Scientist: A phenylalanine in a target loop stands out at this site, with several binder side chains gathered around it. The target is a GNAT family acetyltransferase from Halobellus, and the binder is a 90-residue minibinder.

Target sequence: MIRPARPADASAIAALQSHLDAPSPELLASFAAVGACLVAVERPGGEPVGYAITVGEGDVHLAELVVDPDHRRRGHGRTLVDGVVARCDPGTRVTLLVAVDNDPARSLYESIGFQPVAYRPCFYERGGAWADALVYAYDVPE

Starting binder sequence: MRNRFKIEVRKVREGEIDEYSALVRNPRGNIHELIANVERLGELVRVVIRRPGTDDTFSKMLPVPDELVGKLVRYLTRHVVIPLYFNANE

Backbone model:
Amino acid sequence: MIRPARPADASAIAALQSHLDAPSPELLASFAAVGACLVAVERPGGEPVGYAITVGEGDVHLAELVVDPDHRRRGHGRTLVDGVVARCDPGTRVTLLVAVDNDPARSLYESIGFQPVAYRPCFYERGGAWADALVYAYDVPE
Amino acid sequence: MRNRFKIEVRKVREGEIDEYSALVRNPRGNIHELIANVERLGELVRVVIRRPGTDDTFSKMLPVPDELVGKLVRYLTRHVVIPLYFNANE
């Protein structure tokens, strides 16, 4: 299940964010205050096992999507993306980046209706190697 | 995993609208400058980031204390502007 982030979630979200490049835990309260941070929980009252941060006025970029490695493959990623899309106004374009070799994430995004719209060669550094990225987009139906 | 861009942010002008420079170095070593204008509107700041010489622009309004505005400009540059508008070879 998903819900908006609360101040009490700050430590759990910061721990999840440490899986990303250049974490910015100091900004979490600011994103939460404008409804830009959703969390996934396994049960009511549970701690976040994943989160999503969206950015933009009008069109929306999914800037961060993290699921706790120990809680992956339980539908949390899909639930977060569905929640982001459901909260967008009709006609909104939602964008995100995904590594080309992240087949599970790509399959998930495509099943929702996202499609690739741009290619970013050698965009990511991963363990001393390079990874290409795709920009995916989804237009929320009118 | 991290994107291969290096970013350096500094405030370059103070006023009713502050100006920040974000220097973005791509993997080929080319440097591009983004200009971020930041206006305080009570509890909120409005950040407008533009790439000079293009129509590329991004704006966001968030409740951010003054001491974190530089981190916000860096965040928006790294996590939104670079992914949407930059290639590693540009």

Colleague: That is the target's Phe123, met by the binder's N-terminal loop and the end of its helix. The helix also runs past the target's Glu26, Leu27, His61 and Glu64, while a binder strand lies along target Val55, Gly56 and Glu57 and reaches Phe31. Every structure and every effect on binding here is a computed prediction, not a measurement.

Scientist: Is the binder mutation Lys71Arg a gain or a loss for binding?

Colleague: Neither, by the prediction. Lys71, on the binder's helix, forms a salt bridge with the target's Glu26, and arginine keeps both the positive charge and the bridge. The starting design stays.

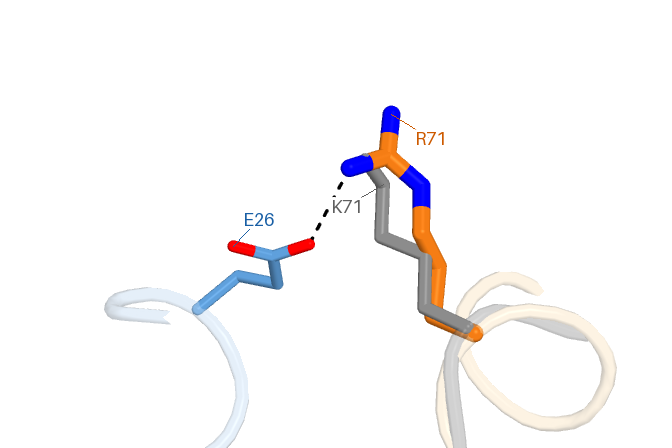
Lys71Arg beside target Glu26, with the old side chain gray, the new one orange and target residues blue. Throughout, dashed lines are the polar contacts of just the one model drawn; the description keeps to bonds found in a majority of the models.

Scientist: Is binding enhanced by Phe86Leu?

Colleague: No, predicted binding is essentially unaltered. The binder's Phe86, in the loop after the helix, hydrogen-bonds through its backbone to the target's Arg120. Leucine only grazes that arginine, at no evident cost. The mutation is not kept.

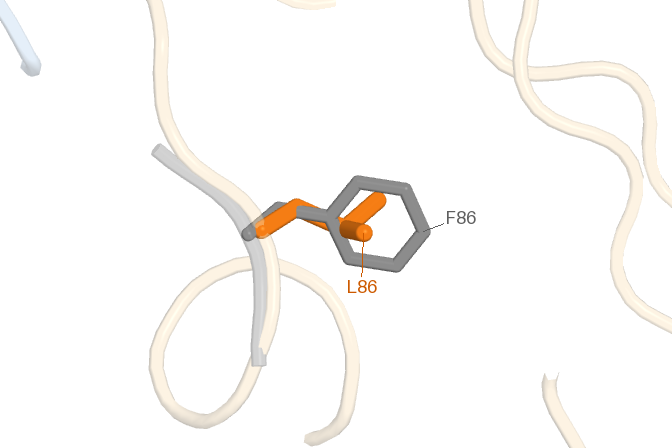
Phe86Leu, with no target residue near enough to be drawn.

Scientist: Is binding lower or higher after Asn3Ile+Arg4Leu?

Colleague: Higher, as modelled, and this becomes the best design so far. In the binder's N-terminal loop, Asn3 rests against the target's Phe123, whereas isoleucine reaches Tyr124 too. Leu4 loses arginine's hydrogen bond to the target's Cys122 backbone, but keeps the packing along Cys122 to Glu125 and Trp130, and the backbone hydrogen bond with Phe123. Nonpolar side chains plausibly suit this aromatic patch, though neither mutation can be credited alone.

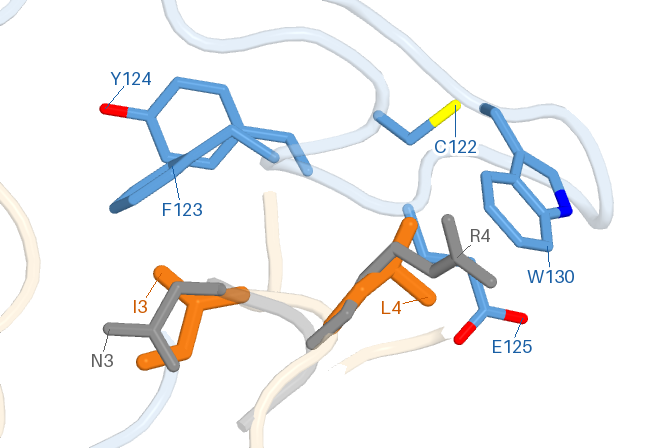
Asn3Ile+Arg4Leu with target Cys122, Phe123, Tyr124, Glu125 and Trp130.

Scientist: With that pair carried forward, is Met61Val a gain or a loss?

Colleague: A wash in the model, so methionine stays. This binder strand position hydrogen-bonds to the target's Glu57 through its backbone, which valine does just as well.

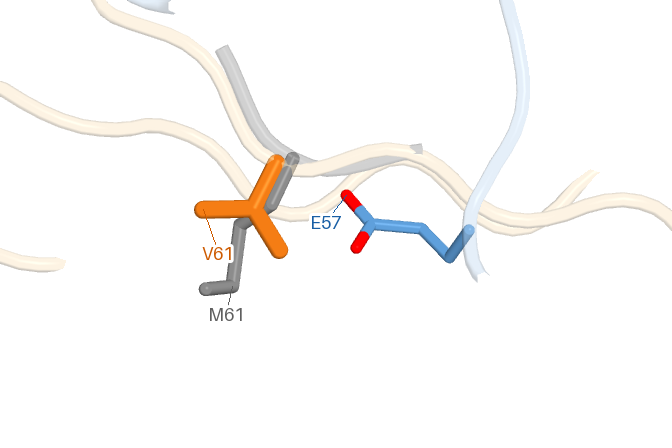
Met61Val beside target Glu57.

Scientist: Does Arg2Asn+Arg78Glu enhance binding?

Colleague: No, predicted binding is diminished, and the mutant is dropped. Two salt bridges disappear, from the binder's loop residue Arg2 to target Glu125 and from its helix residue Arg78 to target Asp21. Asn2 adds a backbone hydrogen bond to that aspartate, while Glu78 scarcely reaches target Ala22. Losing positive charge and adding negative charge near acidic residues is a likely cause.

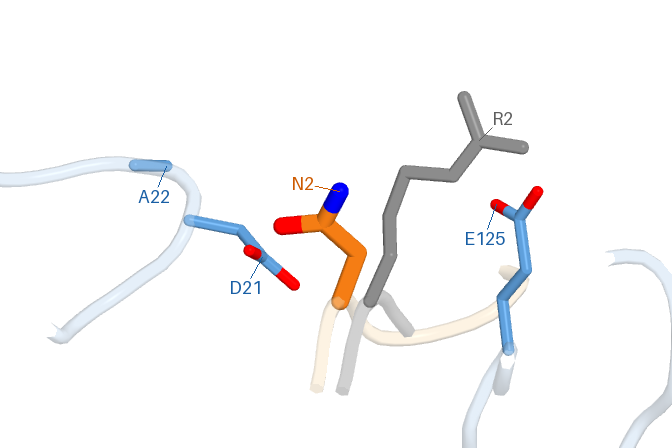
Arg2Asn with target Asp21, Ala22 and Glu125.

Scientist: Is binding lower or higher with Arg2Tyr+Leu72Arg?

Colleague: Far lower, by the prediction, so neither is kept. The mutant cannot be placed reliably on the target, leaving no new contacts to interpret. Tyrosine cannot form Arg2's salt bridge, and on the binder's helix a charge replaces Leu72, which brushes the target's nonpolar Leu27. Either could contribute.

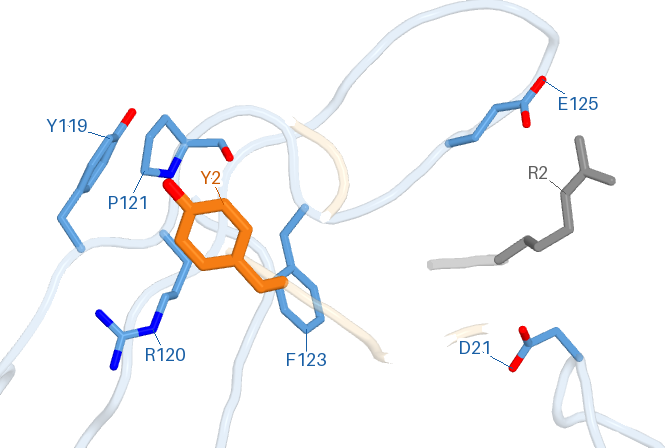
Arg2Tyr, laid onto the earlier design's pose, with target residues including Asp21, Phe123 and Glu125.

Scientist: Would you call Pro27Tyr a gain or a loss?

Colleague: Neither, as computed. The binder's Pro27 sits in a loop at the fringe of the target's Cys122. The larger tyrosine settles against that cysteine, but the added contact brings no clear benefit, and proline stays.

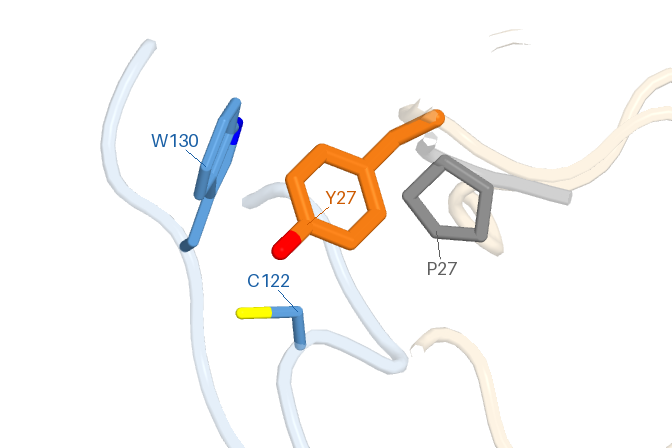
Pro27Tyr with target Cys122 and Trp130.

Scientist: Is binding enhanced by Val80Glu?

Colleague: No, it is predicted to be essentially unaltered, and valine stays. Val80 on the binder's helix contacts the target's Val55 and His61, while glutamate keeps only Val55. The binder's Leu76 gains contact with that valine as its Phe58 and Lys60 lose it, so local rearrangement may accommodate the charge.

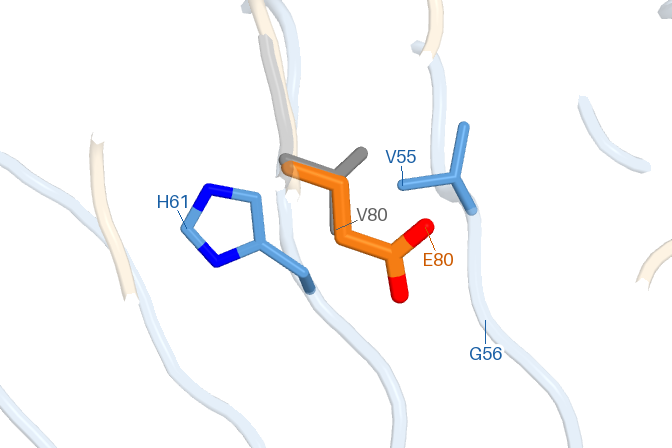
Val80Glu with target Val55, Gly56 and His61.

Scientist: Lower or higher after Ile82Val?

Colleague: Essentially the same in the model. Valine is one carbon smaller, yet from this spot on the binder's helix it still reaches the target's Phe123. Isoleucine is retained.

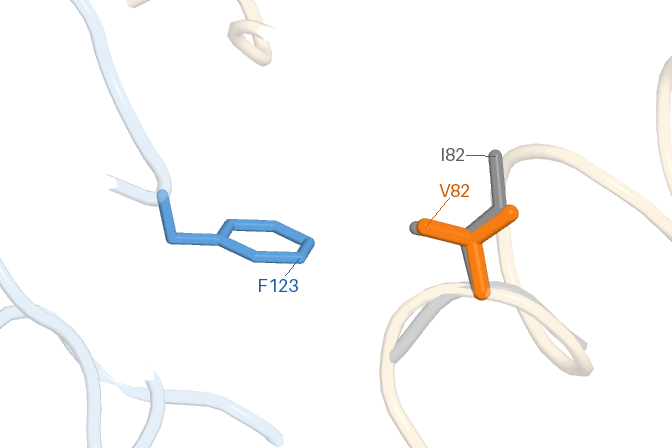
Ile82Val beside target Phe123.

Scientist: Is Arg2Ala a gain or a loss?

Colleague: A predicted wash, so arginine stays. Alanine loses the salt bridge to the target's Glu125 but keeps the backbone hydrogen bond with it and the contact with target Asp21. That bridge looks dispensable, which casts suspicion on Arg78Glu and Leu72Arg in the earlier pairs, although asparagine and tyrosine need not behave like alanine.

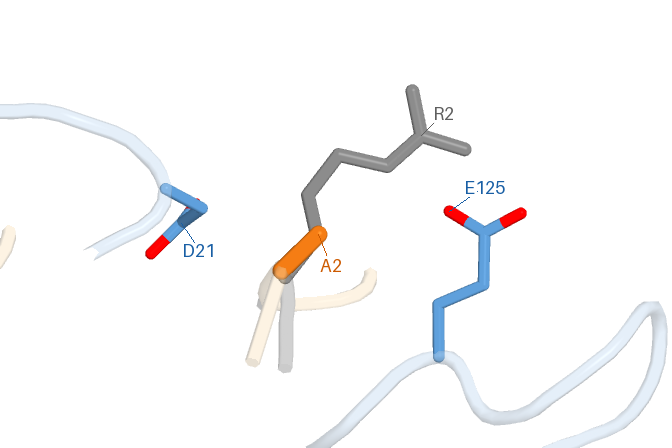
Arg2Ala with target Asp21 and Glu125.

Scientist: Does Phe58Trp+Tyr75Gln enhance binding?

Colleague: No, modelled binding is diminished, and the pair is set aside. Tyr75 on the binder's helix lies against the target's Ser24, Leu27, Phe31 and Glu64, hydrogen-bonding to the last. Glutamine hydrogen-bonds to both Ser24 and Glu64 and still meets Leu27, but loses Phe31. On the binder's strand, Trp58 keeps target Val55 and adds Gly56. I suspect polar bonds cannot make up for the tyrosine ring, though tryptophan's bulk may also matter.

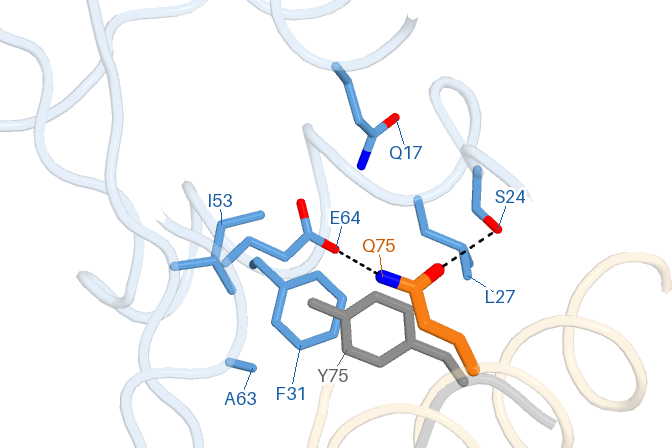
Tyr75Gln with target residues including Ser24, Leu27, Phe31 and Glu64.

Scientist: Is binding lower or higher after Pro63Ala?

Colleague: Lower, by the prediction, so proline stays. In the binder loop between strand and helix, alanine keeps the backbone hydrogen bond to the target's Ser30 but loses proline's contact with Val34. The bridge from binder Arg78 to target Asp21 also goes. Proline's ring restricts the backbone, so it may help position the helix as well as supplying nonpolar surface.

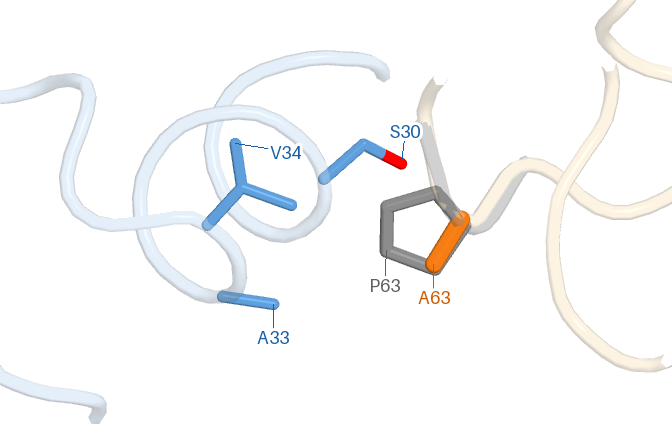
Pro63Ala with target Ser30, Ala33 and Val34.

Scientist: A gain or a loss for Arg2His+Leu62Glu?

Colleague: A large predicted loss, and neither is kept. No trustworthy bound arrangement emerges, so I can reason only from the old contacts. Leu62 on the binder's strand sits against the target's Phe31 and Val34, an oily surface poorly suited to a carboxylate. Since binder position 2 tolerates alanine, glutamate is the likelier cause, but histidine is not cleared.

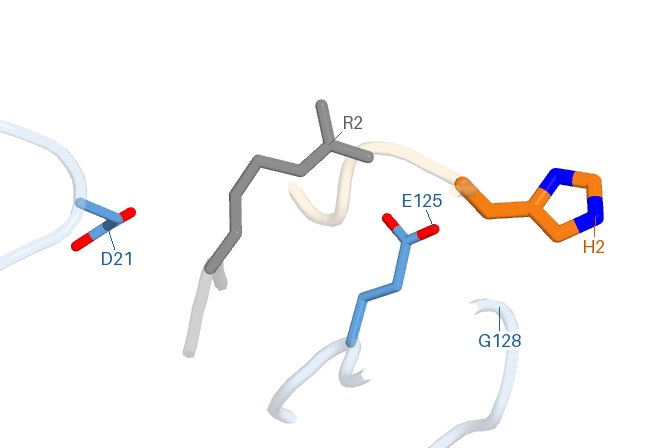
Arg2His, laid onto the earlier design's pose, with target Asp21, Glu125 and Gly128.

Scientist: Is binding enhanced by Lys71Arg+Tyr75Asn?

Colleague: No, it is computed to be diminished, and the mutant is dropped. Arg71 keeps the bridge to the target's Glu26 and also touches Leu27. Asn75 holds only target Leu27, giving up Ser24, Phe31 and the Glu64 hydrogen bond. Lys71Arg alone is neutral in the starting design, so the missing tyrosine is the probable cause.

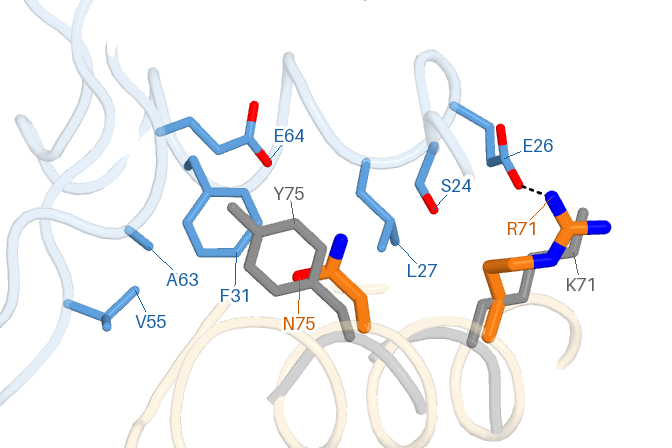
Lys71Arg+Tyr75Asn with target residues including Ser24, Glu26, Leu27, Phe31 and Glu64.

Scientist: Is binding lower or higher with Phe86Leu, now that the binder carries Ile3 and Leu4?

Colleague: Again essentially the same, as predicted. Here leucine preserves the backbone hydrogen bond to the target's Arg120, and the aromatic ring seems to add little. The best design so far is unchanged.

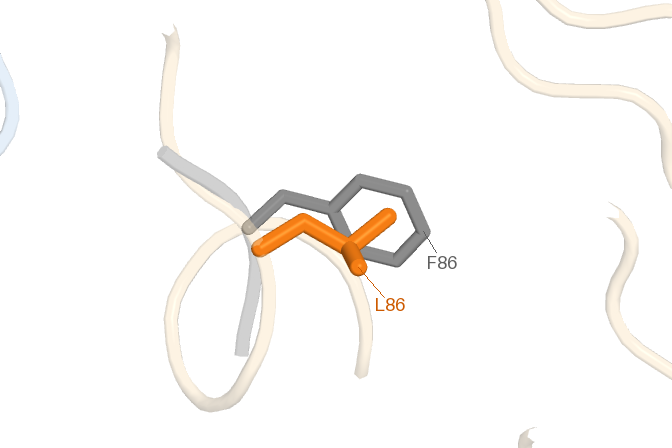
Phe86Leu, with no target residue within drawing range.

Scientist: Is Phe58Val+Tyr75Ile a gain or a loss?

Colleague: A loss in the model, so it is not kept. The binder's Val58 hardly reaches the target's Val55. Ile75 still contacts target Ser24 and Leu27, but loses Phe31 and Glu64. A nonpolar side chain alone may be insufficient there, although every replacement of Tyr75 so far comes with a second mutation.

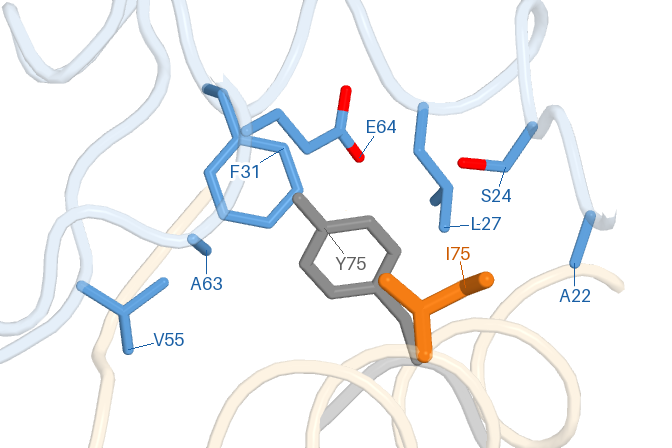
Tyr75Ile with target residues including Ser24, Leu27, Phe31 and Glu64.

Scientist: Does Lys60Ala enhance binding?

Colleague: Yes, predicted binding is enhanced, making this the best design so far. Lys60 on the binder's strand lies against the target's Val55 and Gly56 and hydrogen-bonds to the Gly56 backbone. Alanine makes only glancing contact, but its neighbours gain. Binder Ser59 forms a backbone-to-backbone hydrogen bond with target Glu57, binder Arg46 forms a salt bridge to the same residue, and binder Phe58 regains target Gly56. Some packing is lost elsewhere, yet removing the long side chain seems to let the strand fit better.

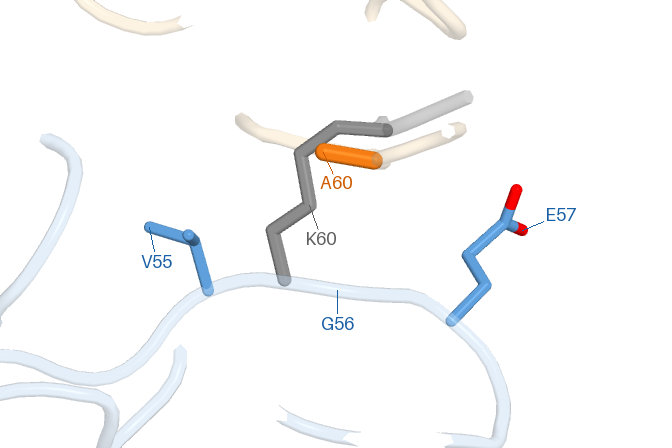
Lys60Ala with target Val55, Gly56 and Glu57.

Scientist: With Ala60 carried forward, is binding lower or higher after Phe58Ile?

Colleague: Neither, as computed, and phenylalanine stays. Isoleucine gives up the ring's contacts with the target's Val55 and Gly56 and finds no lasting partner. Gains elsewhere, including binder Val80 against target Val55, may compensate.

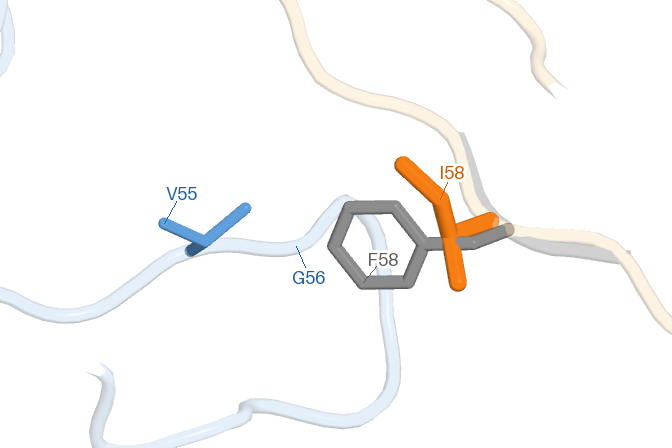
Phe58Ile with target Val55 and Gly56.

Scientist: Is Met61Asn a gain or a loss?

Colleague: A wash, by the prediction, so it is not kept. The binder's Met61 now rests against the target's Glu57, and asparagine adds a hydrogen bond to it. Meanwhile binder Asn87 loses its hydrogen bond to target Arg120 and touches Pro121, so the changes may cancel.

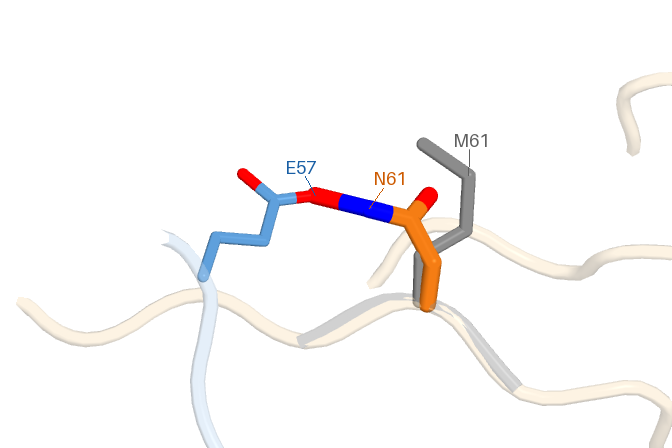
Met61Asn beside target Glu57.

Scientist: Which design is best overall?

Colleague: The one carrying Asn3Ile+Arg4Leu+Lys60Ala. It is predicted to bind far better than the start, and its interface is modelled with confidence.

Final binder sequence: MRILFKIEVRKVREGEIDEYSALVRNPRGNIHELIANVERLGELVRVVIRRPGTDDTFSAMLPVPDELVGKLVRYLTRHVVIPLYFNANE

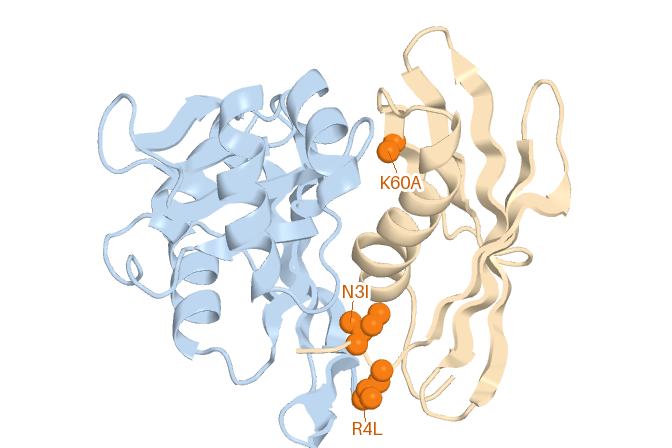
The whole final complex, with the target pale blue, the binder pale orange and the side chains changed by Asn3Ile+Arg4Leu+Lys60Ala as orange spheres.

Scientist: So what does this target want from a binder?

Colleague: The predictions favor nonpolar side chains at binder positions 3 and 4, taken together, against the target's Phe123, Tyr124 and Trp130, with the backbone pairing intact. They favor a small residue at binder position 60, apparently so that Ser59 and Arg46 can engage the target's Glu57, and proline at binder position 63, beside target Ser30 and Val34.

With less certainty, because the evidence comes from paired mutations, they favor keeping the binder's Tyr75, whose ring and hydroxyl suit target Leu27, Phe31 and Glu64, its nonpolar Leu62 on target Phe31, and its positive Arg78 opposite target Asp21. Lysine and arginine serve equally at binder position 71, facing target Glu26. Binder positions 2, 27, 58, 61, 80, 82 and 86 each tolerate the single mutations described, without predicted gain.

The changes to avoid, on these predictions, are replacing the binder's Pro63 with alanine and, more tentatively, shrinking its Tyr75, putting a charge at position 62 or 72, or reversing the charge at position 78.